Substitutions in a minibinder against a bacterial sulfotransferase domain

A binder at this site must suit two kinds of surface: helices rich in aliphatic and aromatic side chains, and a polar region where acidic and basic groups lie close together. The target is a bacterial sulfotransferase domain-containing protein, and the binder has 67 residues and four helices. All structures and binding outcomes here are computed predictions, with no affinity measurements behind them.

Target sequence: MTLPNFIISGFPKCGTTSLHYYLSEHPEIYMAKQKELHFFTNRILSNQNEGAGDRLAAETHVTSLNQYYRFFANGEKYKSVGETSPSYINYPELFREIKTKLSDPKIIVVIRDPIKRAYSNYLHLVREGREKELFEEALKLEKKRKELKYSDFWYYKFNSTYYNKIKKAIEVFSEVLILTQEELMLSPEKTIKKTYKFLEVDEGFCPNNLNKKYNPGGTYKNNLTTRTIFKPSKIKNYIKRIVPAYPWMKDILNSIAEKHKTPSEKIKESTKKELISFFKNDVNLIKKLGVDVTHWTSYNQQLK

Starting binder: ETELLRMLRAGNLSPDQIRERAFALARQLERHGAPPPLQDAMRAALRSGDPDEMLRVLEAIAERADE

This is the structural model for those sequences.
Amino acid sequence: MTLPNFIISGFPKCGTTSLHYYLSEHPEIYMAKQKELHFFTNRILSNQNEGAGDRLAAETHVTSLNQYYRFFANGEKYKSVGETSPSYINYPELFREIKTKLSDPKIIVVIRDPIKRAYSNYLHLVREGREKELFEEALKLEKKRKELKYSDFWYYKFNSTYYNKIKKAIEVFSEVLILTQEELMLSPEKTIKKTYKFLEVDEGFCPNNLNKKYNPGGTYKNNLTTRTIFKPSKIKNYIKRIVPAYPWMKDILNSIAEKHKTPSEKIKESTKKELISFFKNDVNLIKKLGVDVTHWTSYNQQLK
Amino acid sequence: ETELLRMLRAGNLSPDQIRERAFALARQLERHGAPPPLQDAMRAALRSGDPDEMLRVLEAIAERADE
């Protein structure tokens, strides 16, 4: 019975999806076909589901050990077997359980300019129709949302606070790799080779999309949307039979398309200054771990 | 033709973009009281965690709305 021997354990909105699919192309790596299993955090996340859309998100989580094992059934022949669940890094109280269950798996975390990560997190919830407040107001609601049992995905500052979570991972797990989204975006071949070395797989392999199609801003072209053969017949015919033409359906679909366009507004300067101050100590501690934060523009210059 | 269907047919969406659109549609189907089998189809695609399943269901719903 095969279990994962590495996890991409966080952070949300830092490029873990790109990394997941890049790693899945390597002939010695087996990734769970589905991202976002959240098996170990399920019992916690099932009790934090009062925010808009939180219950729907919880429905997609893996809740049974037998189901979790089945994601890795085809991984037996691979040197490296992994899954991606960005919630895990937020719950250090689960790290020893994960270590015991998976026999000390290798841990990969991806971090990002914390202000850009927080704003990307906010925009994600806006695009899903869940977040209704302006960014600066939503930041003020974080404590209240925690008290109201919103999922931690609503906690934009919490998810951008890295050091203590990573420190505890380093204390529990034997091997932890810290990547930045910026290095993955700007130096993808170097970054993926470093990851292959960490996973002890062939460093000479190059994923198909690294050389041509990395798009800044979190958008990727990949072969998945153009290569996967989807038989059009049965699901489309079923849907056509059960979906009458509703007047509101077309408006909803257009609204969804509009919300996914590039946002026209920037973070207010006063809000940005507050966040720079808020994350300053955490960023300084991240630097002491040896992480290259030179591309975090709010933190790579003198204060004046 | 709806803007979403145009985007889906262009084939330029990342897995994250597909999931976000599928998630948004599932929420709107629930809020508007869409027939349970339709809600269940979109939810099953989300639960699969497979962007190709989500894209297939998204595209089918968008095509029906254009009819």

Substitutions are always in the binder. Each variant is built on and compared with the baseline, the best design so far.

1. L4Y+V57F is predicted to be tolerated, leaving the baseline in place. In helix 1, Y4 keeps the leucine's contact with target L253 and adds I256 and A257, while F57 in helix 4 extends from target I235 to I239. Binder E3 and M7 lose touch with target A257, so the larger rings may be redistributing contact more than adding it.

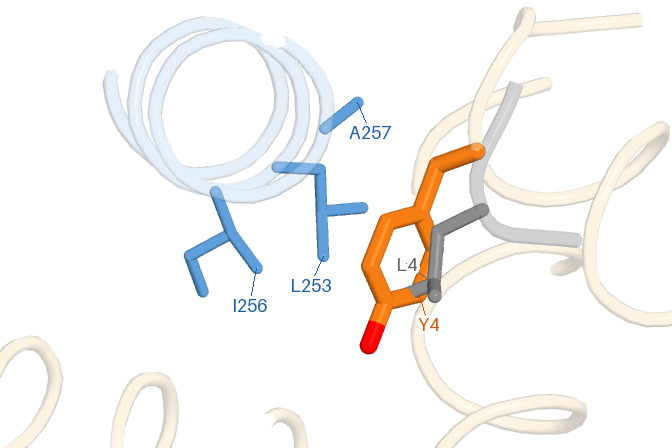
L4Y beside target L253, I256 and A257, with the old side chain gray, the new one orange and target residues blue. These views use one predicted model apiece and draw its polar contacts as dashes; some don't hold up in repeat predictions, and the text doesn't count them.

2. R27D+D40R is predicted to be severely damaging. R27, in helix 2, lies against target A52 and R130 and hydrogen-bonds to the backbone of E128 and G129; binder D40 has no stable contact. The variant cannot be placed reliably on the target. A short carboxylate may suit the neighborhood of target E128 poorly, although R40 could also contribute.

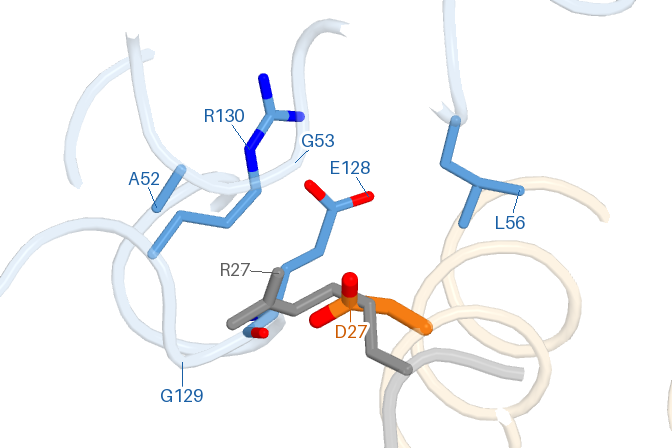
R27D near target A52, E128, G129 and R130.

3. P15A+F23M is predicted to weaken binding greatly. A15 still meets target Y21, as the proline does. At position 23 in helix 2, phenylalanine nestles among target G53, L56, A57, E128 and R130, whereas methionine retains only A57. A flexible chain probably cannot fill this space as the broad ring does.

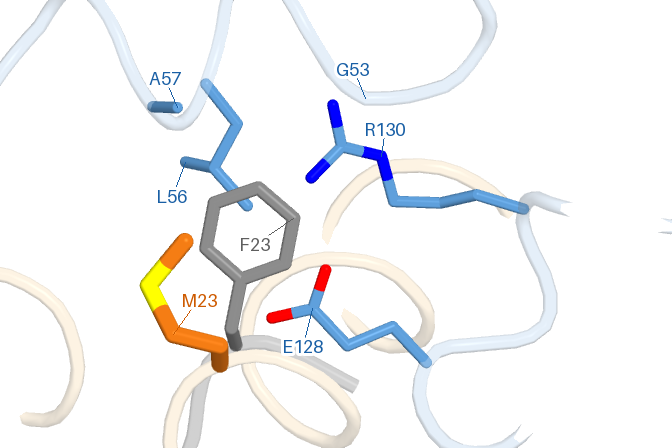
F23M among target G53, L56, A57, E128 and R130.

4. With L38M+A60Y, predicted binding is essentially unchanged. M38 in helix 3 reaches beyond target V243 to I242 and M249. Y60 keeps target K236 and I239, adds F230 and hydrogen-bonds to the K236 backbone. Losing the binder E63 salt bridge to target K236 and the binder R64 hydrogen bond to target V243 may offset these gains.

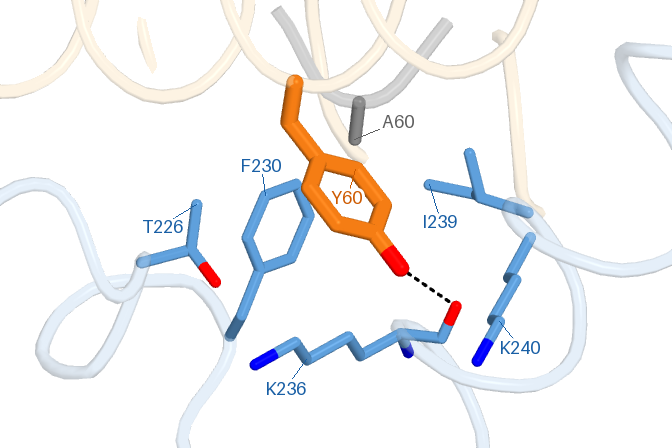
A60Y beside target F230, K236 and I239.

5. A large loss of binding is predicted for L29A+L46V. In helix 2, L29 rests against target W248 and M249, and alanine holds neither. V46 preserves the leucine's contact with target L56. The missing nonpolar contact at position 29 is the likelier cause, though shortening both leucines could also loosen the binder's own fold.

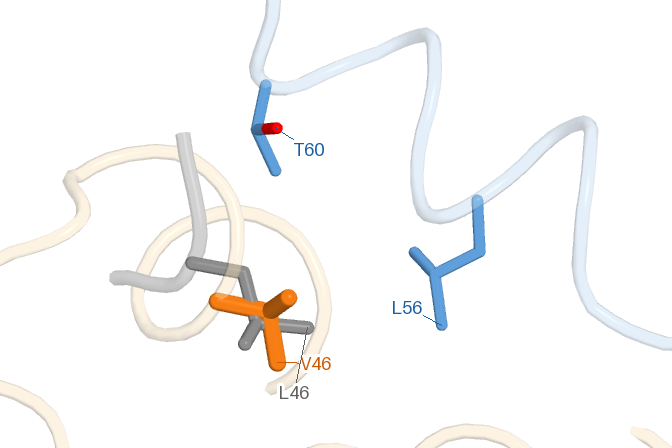
L46V near target L56 and T60.

6. N12W+E59W is predicted to be damaging. Loop position 12 only grazes the target near K221 with either side chain. Binder E59, in helix 4, has no stable partner, while W59 reaches target I229 and F230. These contacts do not explain the decline.

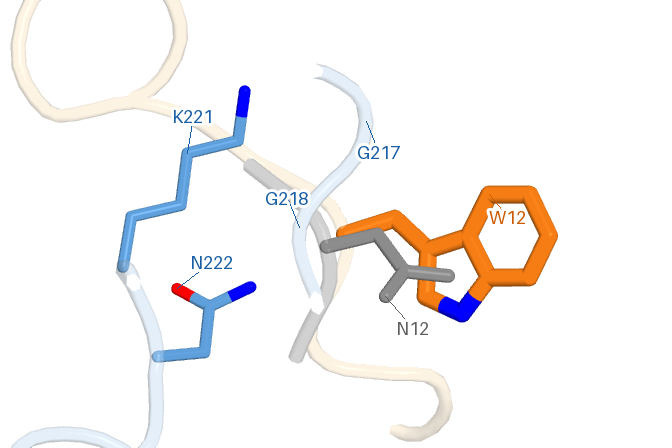
N12W near target G217, G218, K221 and N222.

7. F23V+R47K is predicted to weaken binding sharply. The variant yields no dependable bound arrangement. Binder R47 only skims target E59 and T60, and lysine conserves its charge. Suspicion therefore falls on V23, which is nonpolar but probably too short to span the site between target L56 and R130.

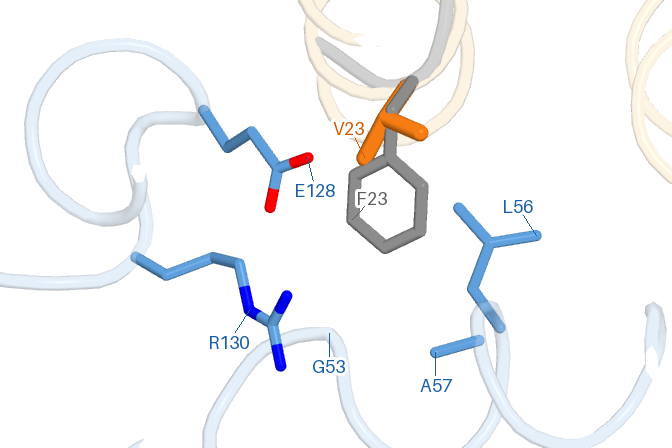
F23V laid onto the earlier design's pose, with target G53, L56, A57, E128 and R130.

8. Weaker binding is predicted for L13F+D16A. Loop position 13 remains in marginal contact with target Y220. Early in helix 2, D16 hydrogen-bonds to target T17, an interaction that alanine cannot make. Its removal plausibly accounts for the decline, though binder M7 also loses target A257.

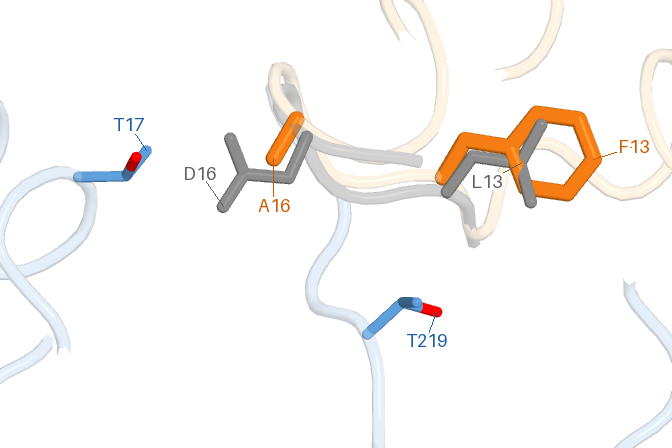
L13F and D16A, with target T17 and T219.

9. H32F+R56I is predicted to be tolerated, with no improvement. F32, late in helix 2, meets target W248 and I252 just as histidine does, suggesting that either ring serves. In helix 4, I56 trades the arginine's contact with target F230 for I235. The starting design remains the baseline.

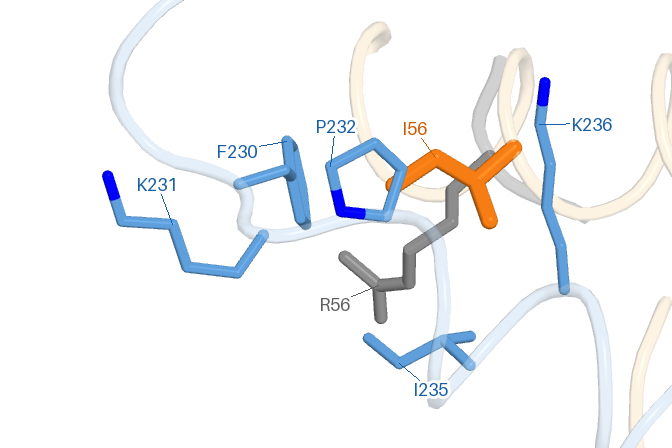
R56I near target F230, I235 and K236.

10. L38I+R64A is predicted to be advantageous and becomes the baseline. Position 38 shifts from target V243 to Y238 and I242, and binder P37 also gains Y238. R64 lies along target K240, V243 and P244, hydrogen-bonding to the V243 backbone; A64 simply touches I239 and V243. Binder E3 gains a salt bridge to target K261, while binder E63 loses its bridge to K236. Compact side chains may fit this nonpolar patch better, and removing arginine may relieve repulsion from target K240, but the two effects are not separated.

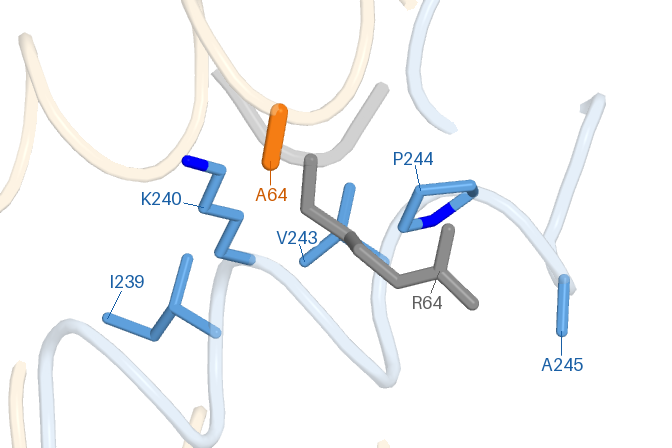
R64A beside target I239, K240, V243 and P244.

11. E20R+A34S is predicted to be highly damaging. Binder E20, in helix 2, forms salt bridges with target K13 and R127 and a hydrogen bond with H124, whereas loop residue A34 merely brushes target W248. No reliable complex emerges for the variant, most plausibly because arginine brings positive charge into a basic cluster.

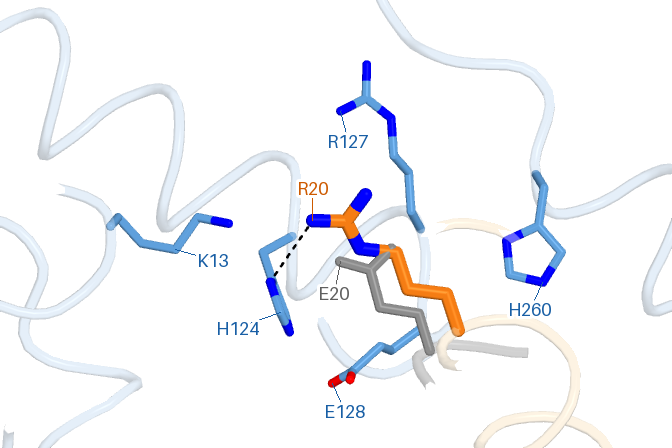
E20R near target K13, H124 and R127.

12. For F23E+S48V, the prediction is much weaker binding. E23 replaces the ring's packing with a negative charge close to target E128, while position 48 stays peripheral, near target Q34. The binder shifts, and its E20 and R27 lose their hydrogen bonds to the target. Lost shape complementarity and charge repulsion probably act together.

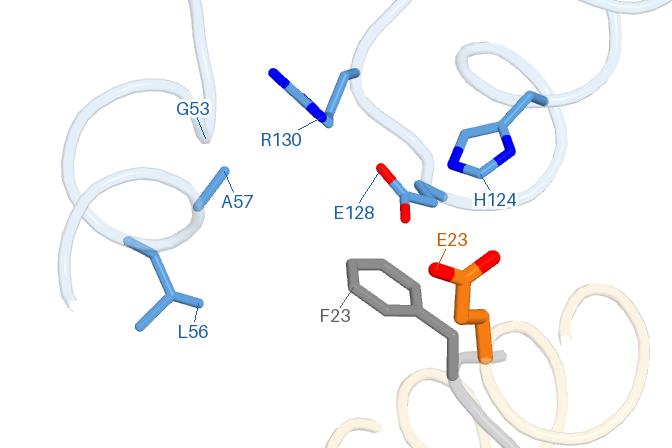
F23E among target L56, A57, E128 and R130.

13. L4Y+R21A is predicted to leave binding about the same and is not retained. Y4 again spreads from target L253 to I256 and A257. In helix 2, A21 nearly relinquishes the arginine's contacts with target I256 and H260. Arginine thus appears dispensable here, unless the tyrosine compensates.

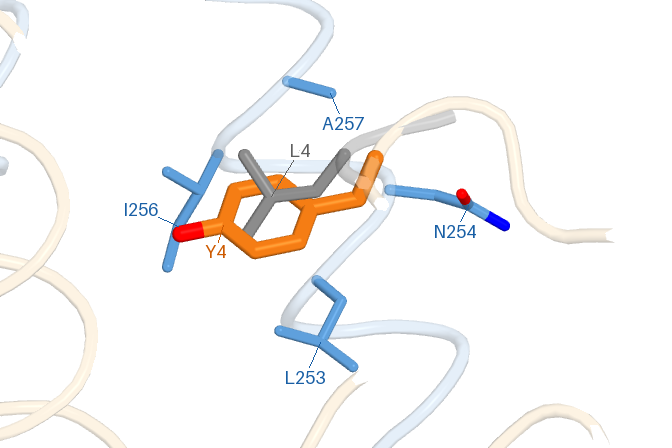
L4Y beside target L253, N254, I256 and A257.

14. R21L+R27Y is predicted to strengthen binding, and both substitutions enter the baseline. L21 keeps target H260 but not I256. Y27 gives up the arginine's backbone hydrogen bonds to target E128 and G129, keeps R130 and lies against A52 and G53. A flat ring may fit against these small residues while removing positive charge near target R130. Neither substitution is tested alone, so the credit belongs to the pair.

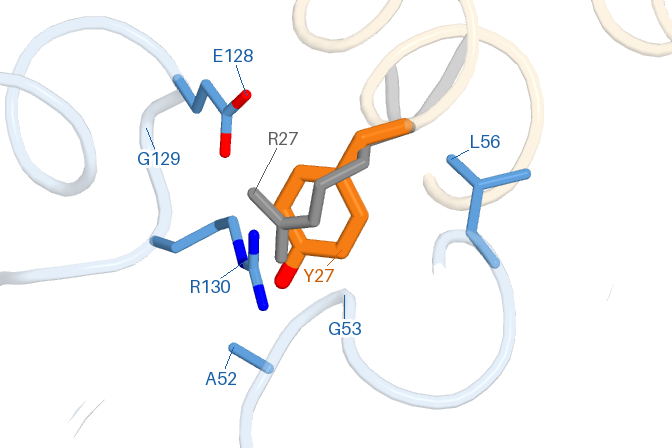
R27Y among target A52, G53, E128, G129 and R130.

15. D50E+D52K is predicted to be neutral. Neither aspartate has a steady partner, and the replacements only approach the target, loop residue E50 near K33 and helix 4 residue K52 near T219. This edge of the interface seems insensitive even to charge reversal.

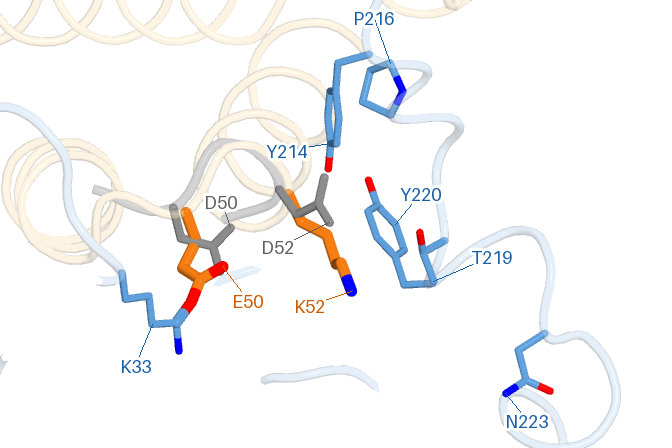
D52K and D50E near target K33, T219 and Y220.

16. A26Q+R43F is predicted to be tolerated without benefit. Q26 maintains the alanine's contact with target L56. In helix 3, F43 touches target L56 and E59 but forfeits the arginine's salt bridge to the latter. Binder E30 now sits near that acidic side chain, while binder R31 no longer crowds target K132, so the charge effects may balance.

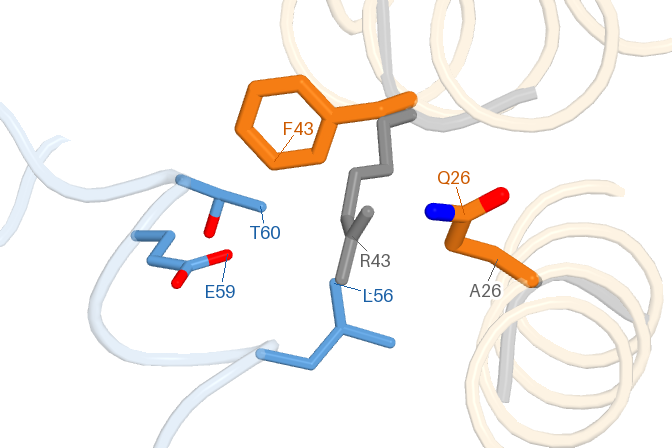
R43F and A26Q beside target L56, E59 and T60.

17. L13F+D52E produces no appreciable change in predicted binding. From positions that lack stable contacts, F13 grazes target G218 to Y220 and E52 reaches Y220. Tolerance of F13 here points further toward D16A as the liability in variant 8, although the baselines differ.

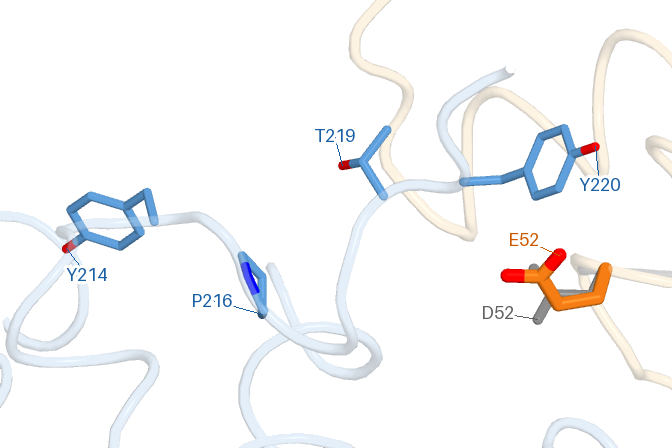
D52E near target T219 and Y220.

The best design overall is variant 14, which carries R21L+R27Y+L38I+R64A and is predicted to bind far better than the starting design, with a confidently modelled interface.

Final binder: ETELLRMLRAGNLSPDQIRELAFALAYQLERHGAPPPIQDAMRAALRSGDPDEMLRVLEAIAEAADE

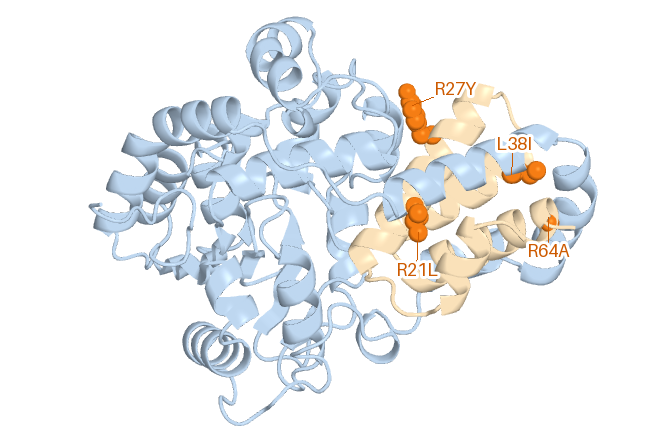
The final complex, with the target pale blue, the binder pale orange and side chains that differ from the start as orange spheres.

The predictions favor a binder anchored through helix 2, although every inference rests on paired substitutions. Position 23 is best served by phenylalanine, set among target G53, L56, A57, E128 and R130; variants with methionine, valine or glutamate there all fare much worse. Glutamate is favored at position 20, facing target K13, H124 and R127, as is the aspartate at 16 that hydrogen-bonds to target T17. Tyrosine at 27, together with leucine at 21, is preferred to the original arginines.

Along the target's nonpolar helices, the models favor leucine at binder position 29 against target M249, a ring at 32 against W248 and I252, and isoleucine at 38 paired with alanine at 64 against Y238, I239, I242 and V243. They argue against positive charge at 20, negative charge at 23 or 27, and truncation at 16 or 29. Extra aromatic bulk at 4, 13, 57 or 60 brings no predicted gain, and the tryptophan pair at 12 and 59 is best avoided.